# Mutating an antibody against an S24 family peptidase

The target is an S24 family peptidase from Pasteurella multocida: NGEEDGGYFHIASDMLPHDIDTANLLAYLHLGDSMNPLFQDNDVLLINKLDKEIKMDFPFLLEFSGYSGVKKVSRNDFSNEYIIHSENKDFLPIYKPQNEVTIIGRVIWCSRFI

The starting antibody Fv, with heavy (HC) and light (LC) chains each numbered sequentially: VH: QVQLKESGPGLVAPSQSLSITCTVSGLSVENLVINWVRQPPGKGLEWLGMIGQEGIKRYNSTLKSRLSISKDNSKSQIFLKMNSLQTIDDARYYCVRLDQLIIAFDYWGQGTLVTVSA VL: QAVVTQESALTTSPGETVTLTCRSSTGAGALFPRLNWVQEKPDHLFTGLIGALNLRVPGVPARFSGSLIGDKAALTITGAQTEDEAIYFCALLYRRSWVFGGGTKLTVL

Here is the predicted structure of the unmutated complex.
């Protein structure tokens, strides 16, 4: 509908996943290959700041010790750690005590320019 | 308080190379996305390129053959090198942080004026 | 290749609401969440205002807001102040490159 160079995903508040208040969203610019093929370089990801519950290996925007980015997170209840890993298997997992990691929110939407 | 400051040569002879240093205080540069932007006199803004985490780099496609962006995390510095300068490259050159969480150019340096004198 | 277009100049008065627009040749679908707004005040003072179309940079006054109006991105200043006299640029992330609009000079009389 008027685009000259190919397809593009546009997300407005009325096109967002059901029941999401836009006041609680971040728009994260993902760079690099660490989440290939799930998220690719230059994807814009929407982050729901209200959803910080770790389950089912969901991707989250997080921070720890000099790092800020999107990773998959799972829990090790025996060691009270998070297992922080990338979709791209060329990137090794990182283990951190849960109290050293800030979970900012869950990735709920991906916008990619083709 | 986060501050970015550009340091450059001021005057460059035609066909020579430009090197500008952006020094960042108040934040570690390791995971910052730093962009270079220029403004020719009386004109608008032109994006030159960026460097992000893990050494990721992007360049303005029309200038790519002449540009190199690098950084030194231990010195909190980002570097712009541009080759083969001509008078059309006269501009104020800025380093600018892109806030990845809201996709905004939030912190700008004061800029450094570069003049290519014939 | 994207062309980003803004009004060259607008005039308003203190207390008035003014809306600046930004349109991409690539269409409205390219704008959210890939467009941001930047302010240039005299002596080359640049600051970010709005990211991802409508996300306000922390510390930016609440009178600044971003939105979509029709096929354009809009920067609205609700209750303009004399210190808002400046040049306003929008910037679009198109593919792997940023493209700036030509800038709108806002005069507050």
């Amino acid at each position: 509908n008027g685009e000259e160079d190919g397809g593009y995903f546009h997300i407005a508040s009325d096109m967002l996943p059901h029941d999401i208040d836009t006041a609680n969203l971040l728009a994260y610019l993902h760079l690099g290959d660490s989440m290939n093929p799930l998220f690719q370089d230059n994807d814009v990801l929407l982050i729901n700041k209200l959803d910080k519950e770790i389950k089912m290996d969901f991707p989250f925007l997080l921070e720890f010790s000099g790092y800020s980015g999107v990773k998959k997170v799972s829990r090790n209840d025996f060691s009270n750690e998070y297992i922080i890993h990338s979709e791209n298997k060329d990137f090794l997992p990182i283990y951190k005590p849960q109290n050293e990691v800030t979970i900012i929110g869950r990735v709920i939407w991906c916008s990619r320019f083709i | 308080q986060v501050q970015l400051k550009e340091s450059g040569p001021g005057l460059v002879a035609p066909s020579q190379s430009l090197s500008i240093t952006c020094t960042v205080s108040g934040l570690s540069v390791e995971n910052l996305v730093i962009n270079w932007v220029r403004q020719p006199p009386g004109k608008g803004l032109e994006w030159l390129g960026m460097i992000g985490q893990e050494g990721i780099k992007r360049y303005n496609s029309t200038l790519k053959s002449r540009l190199s962006i690098s950084k030194d995390n231990s010195k909190s510095q980002i570097f712009l090198k541009m080759n083969s300068l001509q008078t059309i490259d006269d501009a104020r050159y800025y380093c600018v942080r892109l806030d990845q969480l809201i996709i905004a150019f939030d912190y700008w340096g004061q800029g450094t004026l570069v003049t290519v004198s014939a | 290749q994207a062309v980003v277009t803004q009004e060259s100049a607008l005039t308003t008065s203190p207390g008035e609401t003014v809306t600046l627009t930004c349109r991409s040749s690539t269409g409205a679908g390219a704008l959210f969440p890939r467009l941001n707004w930047v302010q240039e005040k005299p002596d080359h003072l640049f600051t970010g205002l709005i990211g991802a179309l409508n996300l306000r940079v922390p510390g930016v006054p609440a009178r600044f807001s971003g939105s979509l109006i029709g096929d354009k991105a809009a920067l609205t200043i609700t209750g303009a102040q004399t210190e808002d006299e400046a040049i306003y640029f929008c910037a679009l992330l198109y593919r792997r490159s940023w493209v700036f609009g030509g800038g709108t000079k806002l005069t507050v009389l």

All structures and binding outcomes here are computational predictions, not measurements.

## Variant 1

Q: HC Leu101 rests against target Tyr28 and shares a backbone hydrogen bond with target Ala27. Suppose HC L101P is introduced. What happens to binding?

A: It is predicted to improve, and the mutation is carried forward. Proline keeps these contacts, while LC Leu53 reaches target Ala27 and HC Ile103 meets target Tyr28. The ring may stiffen the loop in a shape suited to the target strand.

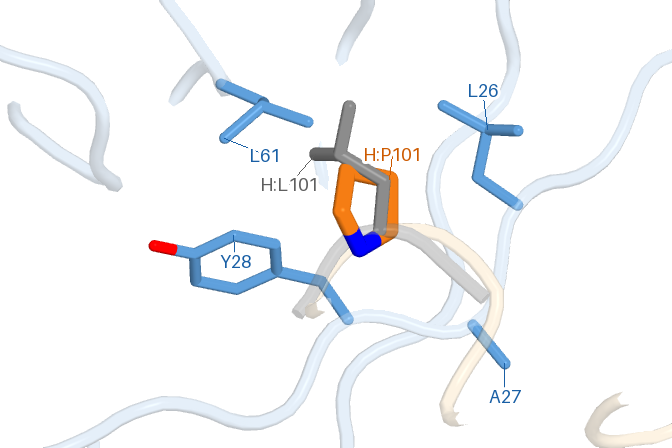
HC L101P near target Ala27 and Tyr28, with the old side chain gray, the new one orange and target residues blue. In every panel, a dashed line is a polar contact in that particular model; the discussion ignores those that don't recur across predictions.

## Variant 2

Q: HC Gln100 touches target Tyr28 and hydrogen-bonds to the target's Leu29 backbone through both its own backbone and its side chain. Is HC Q100Y a poorer binder than the best design so far?

A: Yes, it is predicted to be far poorer. Tyrosine contacts target Tyr28 and Leu61 and bonds to Glu63, but no longer to Leu29. The bulky ring probably disrupts pairing with the strand.

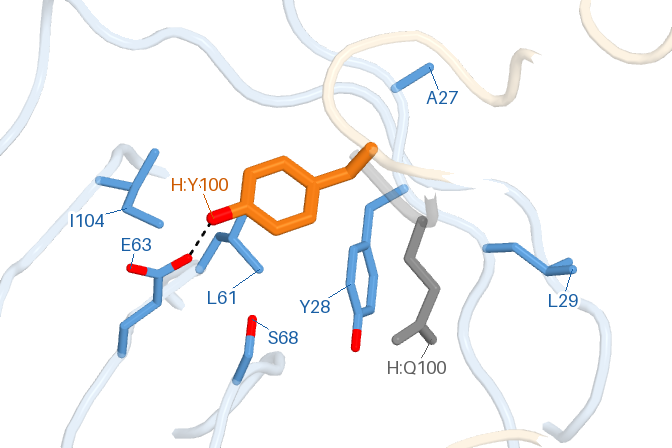
HC Q100Y with target Tyr28, Leu29, Leu61 and Glu63.

## Variant 3

Q: LC Phe32 lies against target Trp109. The claim is that LC F32M impairs recognition. True?

A: Not true; predicted recognition stays about the same, and the mutation is not kept. Methionine touches target Leu16 instead, apparently exchanging one hydrophobic contact for a comparable one.

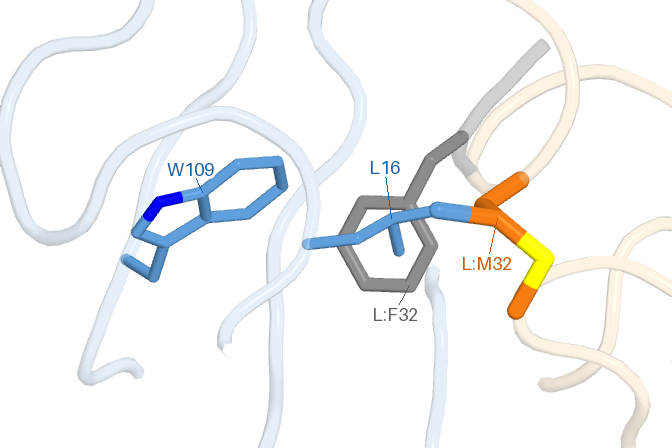
LC F32M with target Leu16 and Trp109.

## Variant 4

Q: The LC Gly29 backbone hydrogen-bonds to target Tyr8, while LC Arg34 touches target Val44 and bonds to Ser111. What happens if LC G29M and LC R34Q come together?

A: Binding is expected to weaken. The pose shifts, methionine finds no lasting contact, and glutamine only grazes Val44. Losing arginine's reach is a plausible cause, but the mutations' effects cannot be separated.

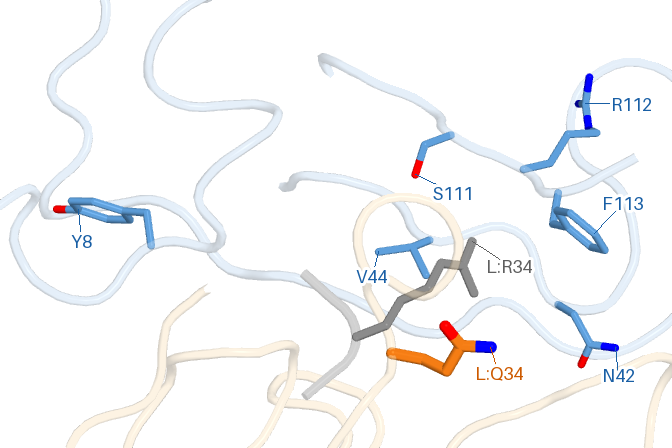
LC R34Q with target Asn42, Val44 and Ser111.

## Variant 5

Q: LC Ala30 has no consistent contact with the target. Does LC A30I make a poorer binder?

A: No, the modelled binder is roughly equivalent, and alanine stays. Isoleucine reaches target Phe113, but LC Pro33 loses target Val44 and Trp109, which may cancel the gain.

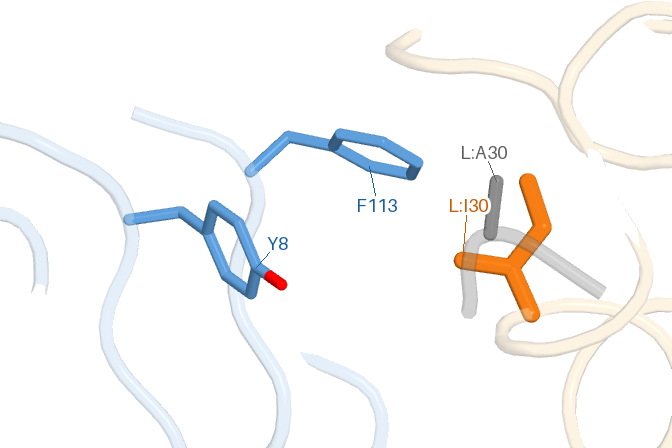
LC A30I with target Tyr8 and Phe113.

## Variant 6

Q: HC Gln100 sits against target Tyr28 and bonds to the Leu29 backbone. Is it true that HC Q100S impairs recognition?

A: True, predicted recognition suffers. Serine still touches Tyr28, but the hydrogen bonds to Leu29 disappear. Although polar, it is probably too short to stand in for glutamine.

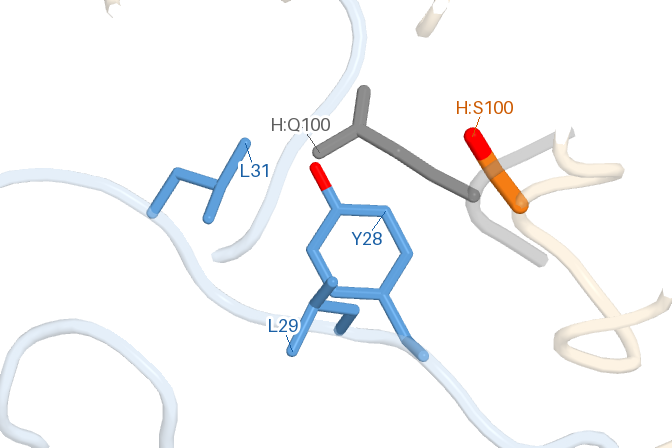
HC Q100S with target Tyr28, Leu29 and Leu31.

## Variant 7

Q: LC Gly29 bonds to target Tyr8 through its backbone. Suppose LC G29W is introduced. How does binding respond?

A: Little change is predicted, and glycine stays. Tryptophan leans on target His10, perhaps making up for the lost bond to Tyr8. The position seems to accept bulk without benefiting from it.

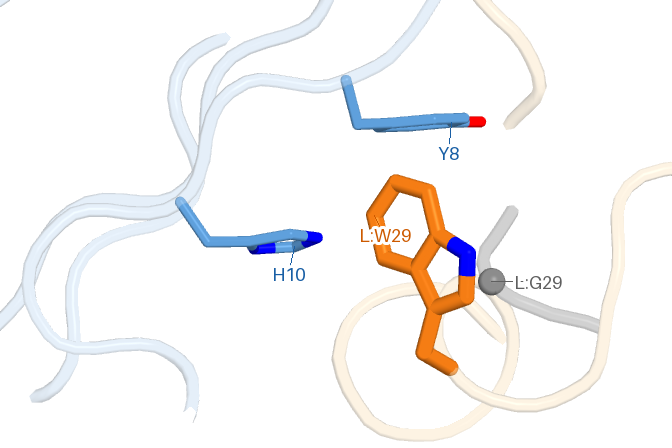
LC G29W with target Tyr8 and His10.

## Variant 8

Q: LC Leu53 nestles among target Leu25, Ala27 and Leu46. Is LC L53D a poorer binder than the best design so far?

A: Yes, it is computed to be poorer. Aspartate touches Ala27 and hydrogen-bonds to its backbone, while HC Pro101 loses its own bond there. Placing a charge in this hydrophobic patch likely costs more than the new bond returns.

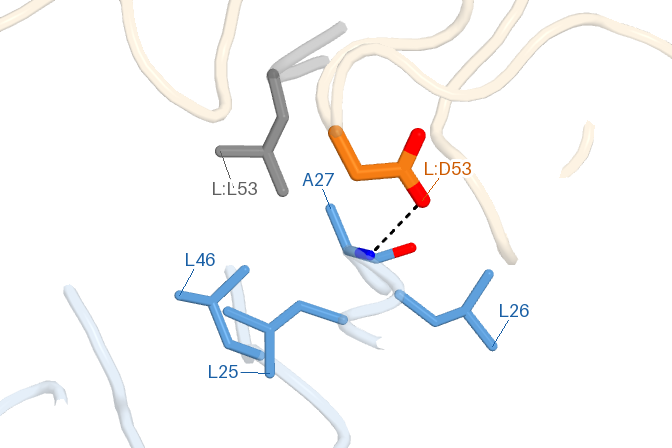
LC L53D with target Leu25, Ala27 and Leu46.

## Variant 9

Q: LC Phe32 contacts target Trp109, and LC Arg96 forms a salt bridge with target Asp41. The claim is that LC F32W plus LC R96K impairs recognition. True?

A: Not true; predicted recognition improves, and both mutations are carried forward. Tryptophan meets target Ile11 and Leu46, while lysine keeps the salt bridge and touches target Asn42. HC Arg58 also gains a hydrogen bond to Asn42. Broader hydrophobic contact or a better polar fit could be responsible, but neither mutation is tested alone.

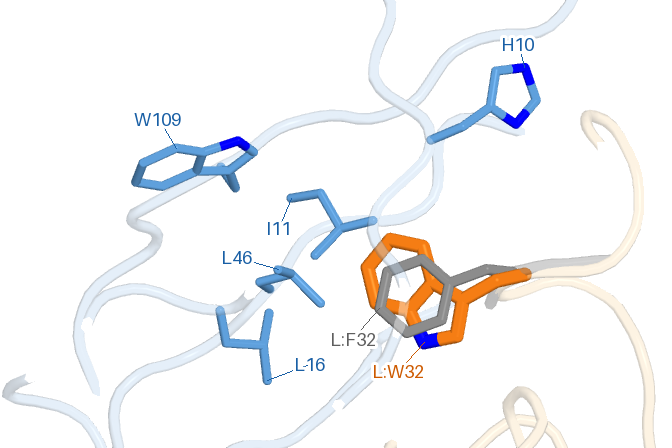
LC F32W with target Ile11, Leu46 and Trp109.

## Variant 10

Q: HC Gln100 now hydrogen-bonds to target Tyr28 as well as the Leu29 backbone. What would HC Q100I do to binding?

A: It is predicted to weaken greatly. Isoleucine touches both residues and preserves the backbone pairing, but its side chain cannot form hydrogen bonds. Hydrophobic contact appears a poor substitute for glutamine's amide.

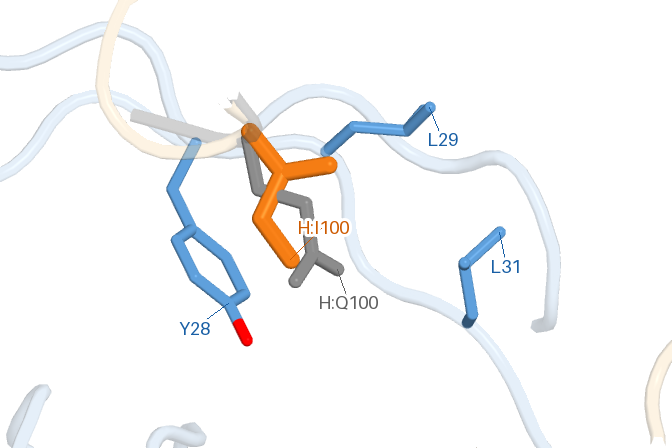
HC Q100I with target Tyr28, Leu29 and Leu31.

## Variant 11

Q: LC Pro33 rests on target Val44. Is the LC P33L variant a poorer binder?

A: No, it is predicted to bind better and becomes the best design so far. Leucine spans target Val44 and Trp109, and LC Leu53 gains target Thr22 and Leu25, although LC Trp32 loses target Ile11. The longer side chain probably covers this hydrophobic surface more fully.

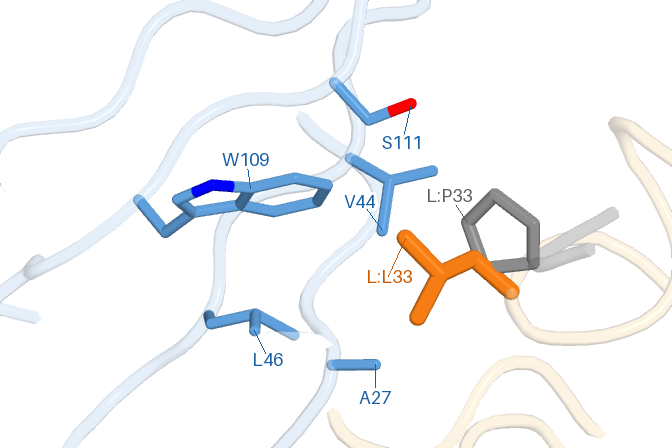
LC P33L with target Val44, Leu46 and Trp109.

## Variant 12

Q: LC Arg34 lies against target Val44 and bonds to the backbones of target Asn42 and Ser111. Is it true that LC R34W impairs recognition?

A: True, modelled recognition declines. Tryptophan keeps the Asn42 bond and spreads over target Val44, Ser111, Arg112 and Phe113. However, the Ser111 bond goes, as does the bond from LC Arg95 to Asn42. The extra surface seemingly cannot repay these polar losses.

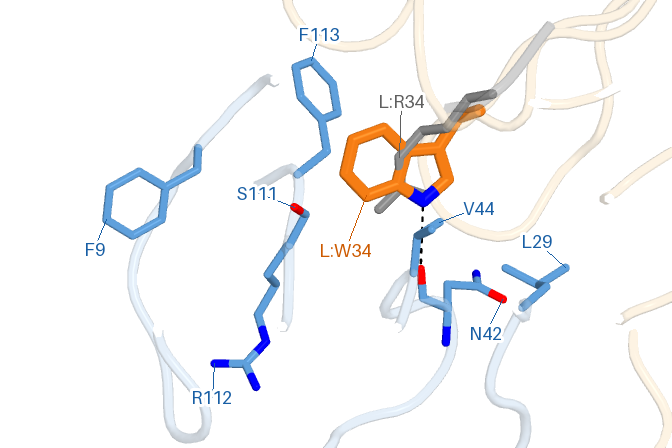
LC R34W with target Asn42, Val44, Ser111 and Phe113.

## Variant 13

Q: Suppose LC R34T instead replaces the arginine that links target Asn42 and Ser111. What happens to binding?

A: It is expected to weaken sharply. Threonine merely brushes target Val44, and LC Arg95 again loses its bond to Asn42. This short side chain presumably cannot reach the backbone groups that arginine bridges.

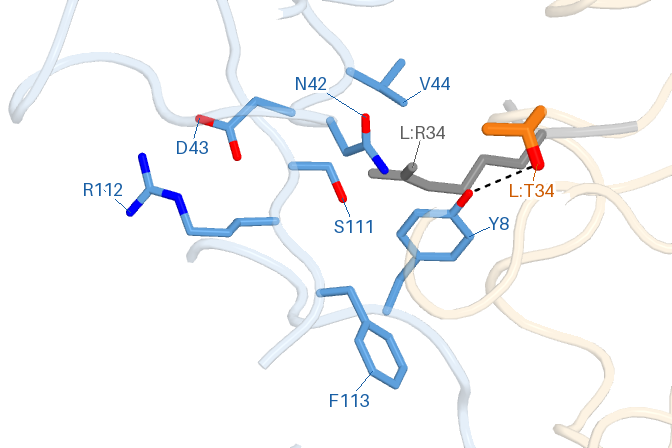
LC R34T with target Asn42, Val44 and Ser111.

## Variant 14

Q: HC Ile56 touches target Leu31 and Gly32, and HC Ile103 touches target Ala27, Leu29 and Val44. Does HC I56G with HC I103Y make a poorer binder?

A: Yes, a far poorer one is predicted. The antibody cannot be placed reliably, so there are no new contacts to interpret. Glycine may remove useful hydrophobic contact and tyrosine may crowd a snug site, but neither can be singled out.

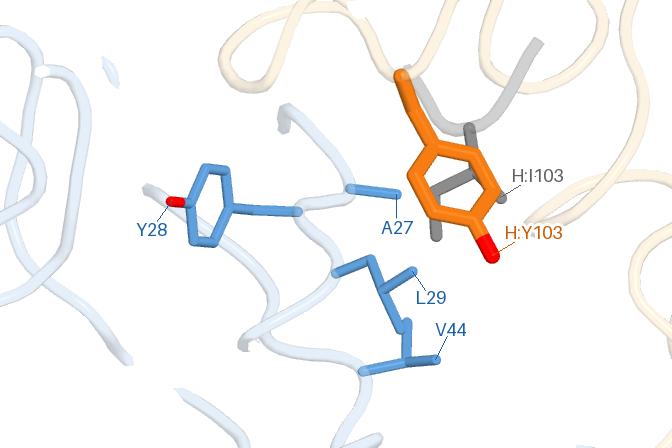
HC I103Y with target Ala27, Leu29 and Val44.

## Variant 15

Q: HC Gln100 bonds to target Tyr28 and Leu29, while LC Trp32 now only skims target Pro17 and Thr22. The claim is that HC Q100V plus LC W32R impairs recognition. True?

A: True, according to the prediction. Valine keeps the backbone pairing with Leu29 but lacks glutamine's side-chain bonds, and arginine contacts target Leu16. The missing amide is a likely contributor, though the LC mutation may also matter.

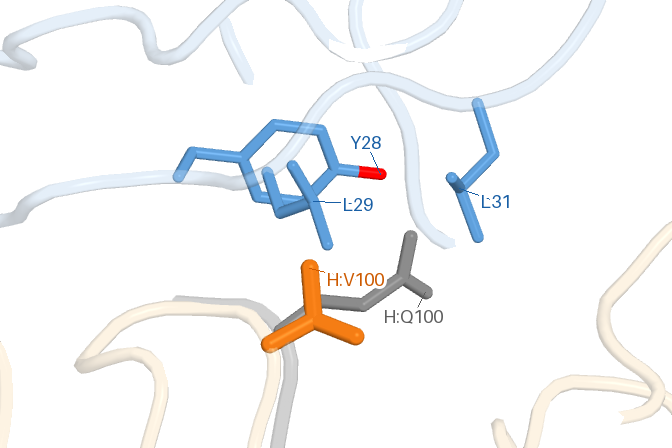
HC Q100V with target Tyr28, Leu29 and Leu31.

## Variant 16

Q: LC Leu53 fits against target Thr22, Leu25, Ala27 and Leu46. If LC L53S is introduced, how does binding change?

A: Predicted binding weakens. Serine makes no persistent contact with the target. Together with the aspartate result, this suggests that the patch needs a sizeable nonpolar partner.

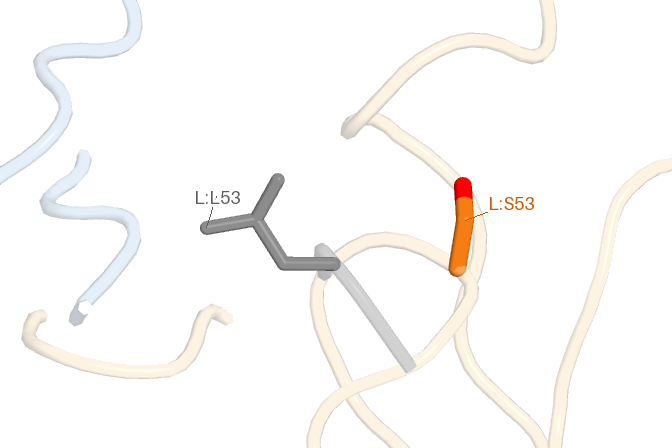
LC L53S, with the old binder overlaid on the new pose and no target residue close enough to draw.

## Variant 17

Q: HC Gln100 hydrogen-bonds to target Tyr28 and Leu29. Is HC Q100P a poorer binder than the best design so far?

A: Yes, it is modelled as poorer. Proline retains the Tyr28 contact and the backbone pairing with Leu29. Like every replacement tried here, it loses the side-chain bond to the Leu29 backbone, the likely shared weakness. The contacts do not clearly explain why isoleucine costs more.

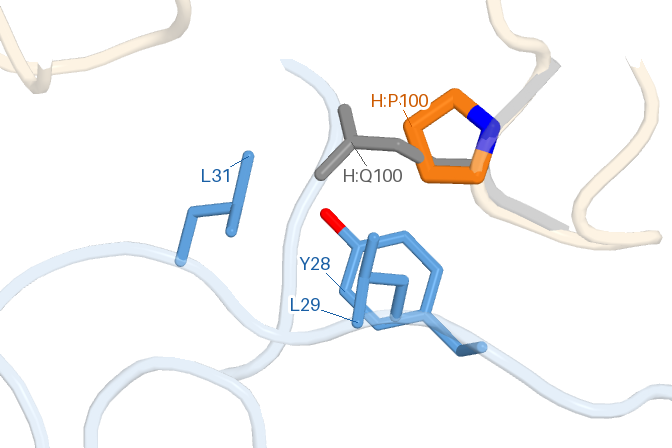
HC Q100P with target Tyr28, Leu29 and Leu31.

## The final design

The best design overall carries HC L101P with LC F32W, P33L and R96K. It is predicted to bind far better than the starting antibody, and its interface is modelled with confidence.

Its sequence: VH: QVQLKESGPGLVAPSQSLSITCTVSGLSVENLVINWVRQPPGKGLEWLGMIGQEGIKRYNSTLKSRLSISKDNSKSQIFLKMNSLQTIDDARYYCVRLDQPIIAFDYWGQGTLVTVSA VL: QAVVTQESALTTSPGETVTLTCRSSTGAGALWLRLNWVQEKPDHLFTGLIGALNLRVPGVPARFSGSLIGDKAALTITGAQTEDEAIYFCALLYRKSWVFGGGTKLTVL

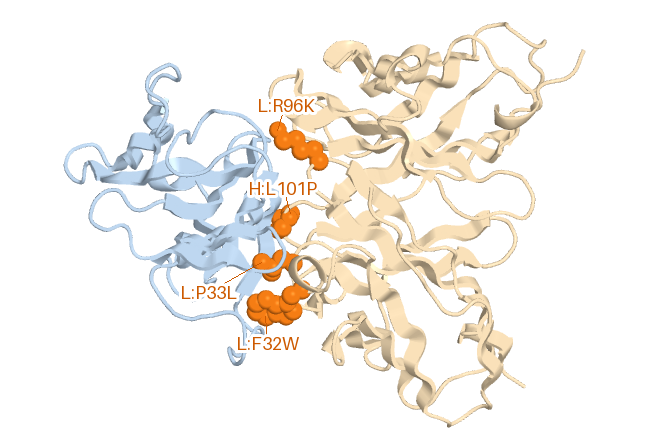
The whole final complex, with the target pale blue, the binder pale orange and side chains that differ from the start as orange spheres.

## What this target wants from a binder

The predictions favor an HC loop that pairs with the target backbone at Ala27 and Leu29. Glutamine suits HC position 100, where its amide adds hydrogen bonds, and proline is preferred to leucine at HC 101. At LC 34 they favor arginine, which can reach the backbones of target Asn42 and Ser111.

Around these polar anchors, they favor hydrophobic side chains: leucine at LC 33 against target Val44 and Trp109, and leucine at LC 53 against target Leu25, Ala27 and Leu46. HC Ile56 and HC Ile103 also cover nonpolar surface and look worth keeping, although they are only tested together. HC Arg58 and LC Lys96 supply positive charges opposite target Asp41. The benefit of LC Trp32 and LC Lys96 is likewise seen only as a pair.

The predictions argue against replacing HC Gln100 or LC Arg34, even with aromatic residues that touch more of the target, and against a small polar or acidic residue at LC 53. Extra bulk alone at LC 29 or LC 30 is tolerated but brings no predicted gain.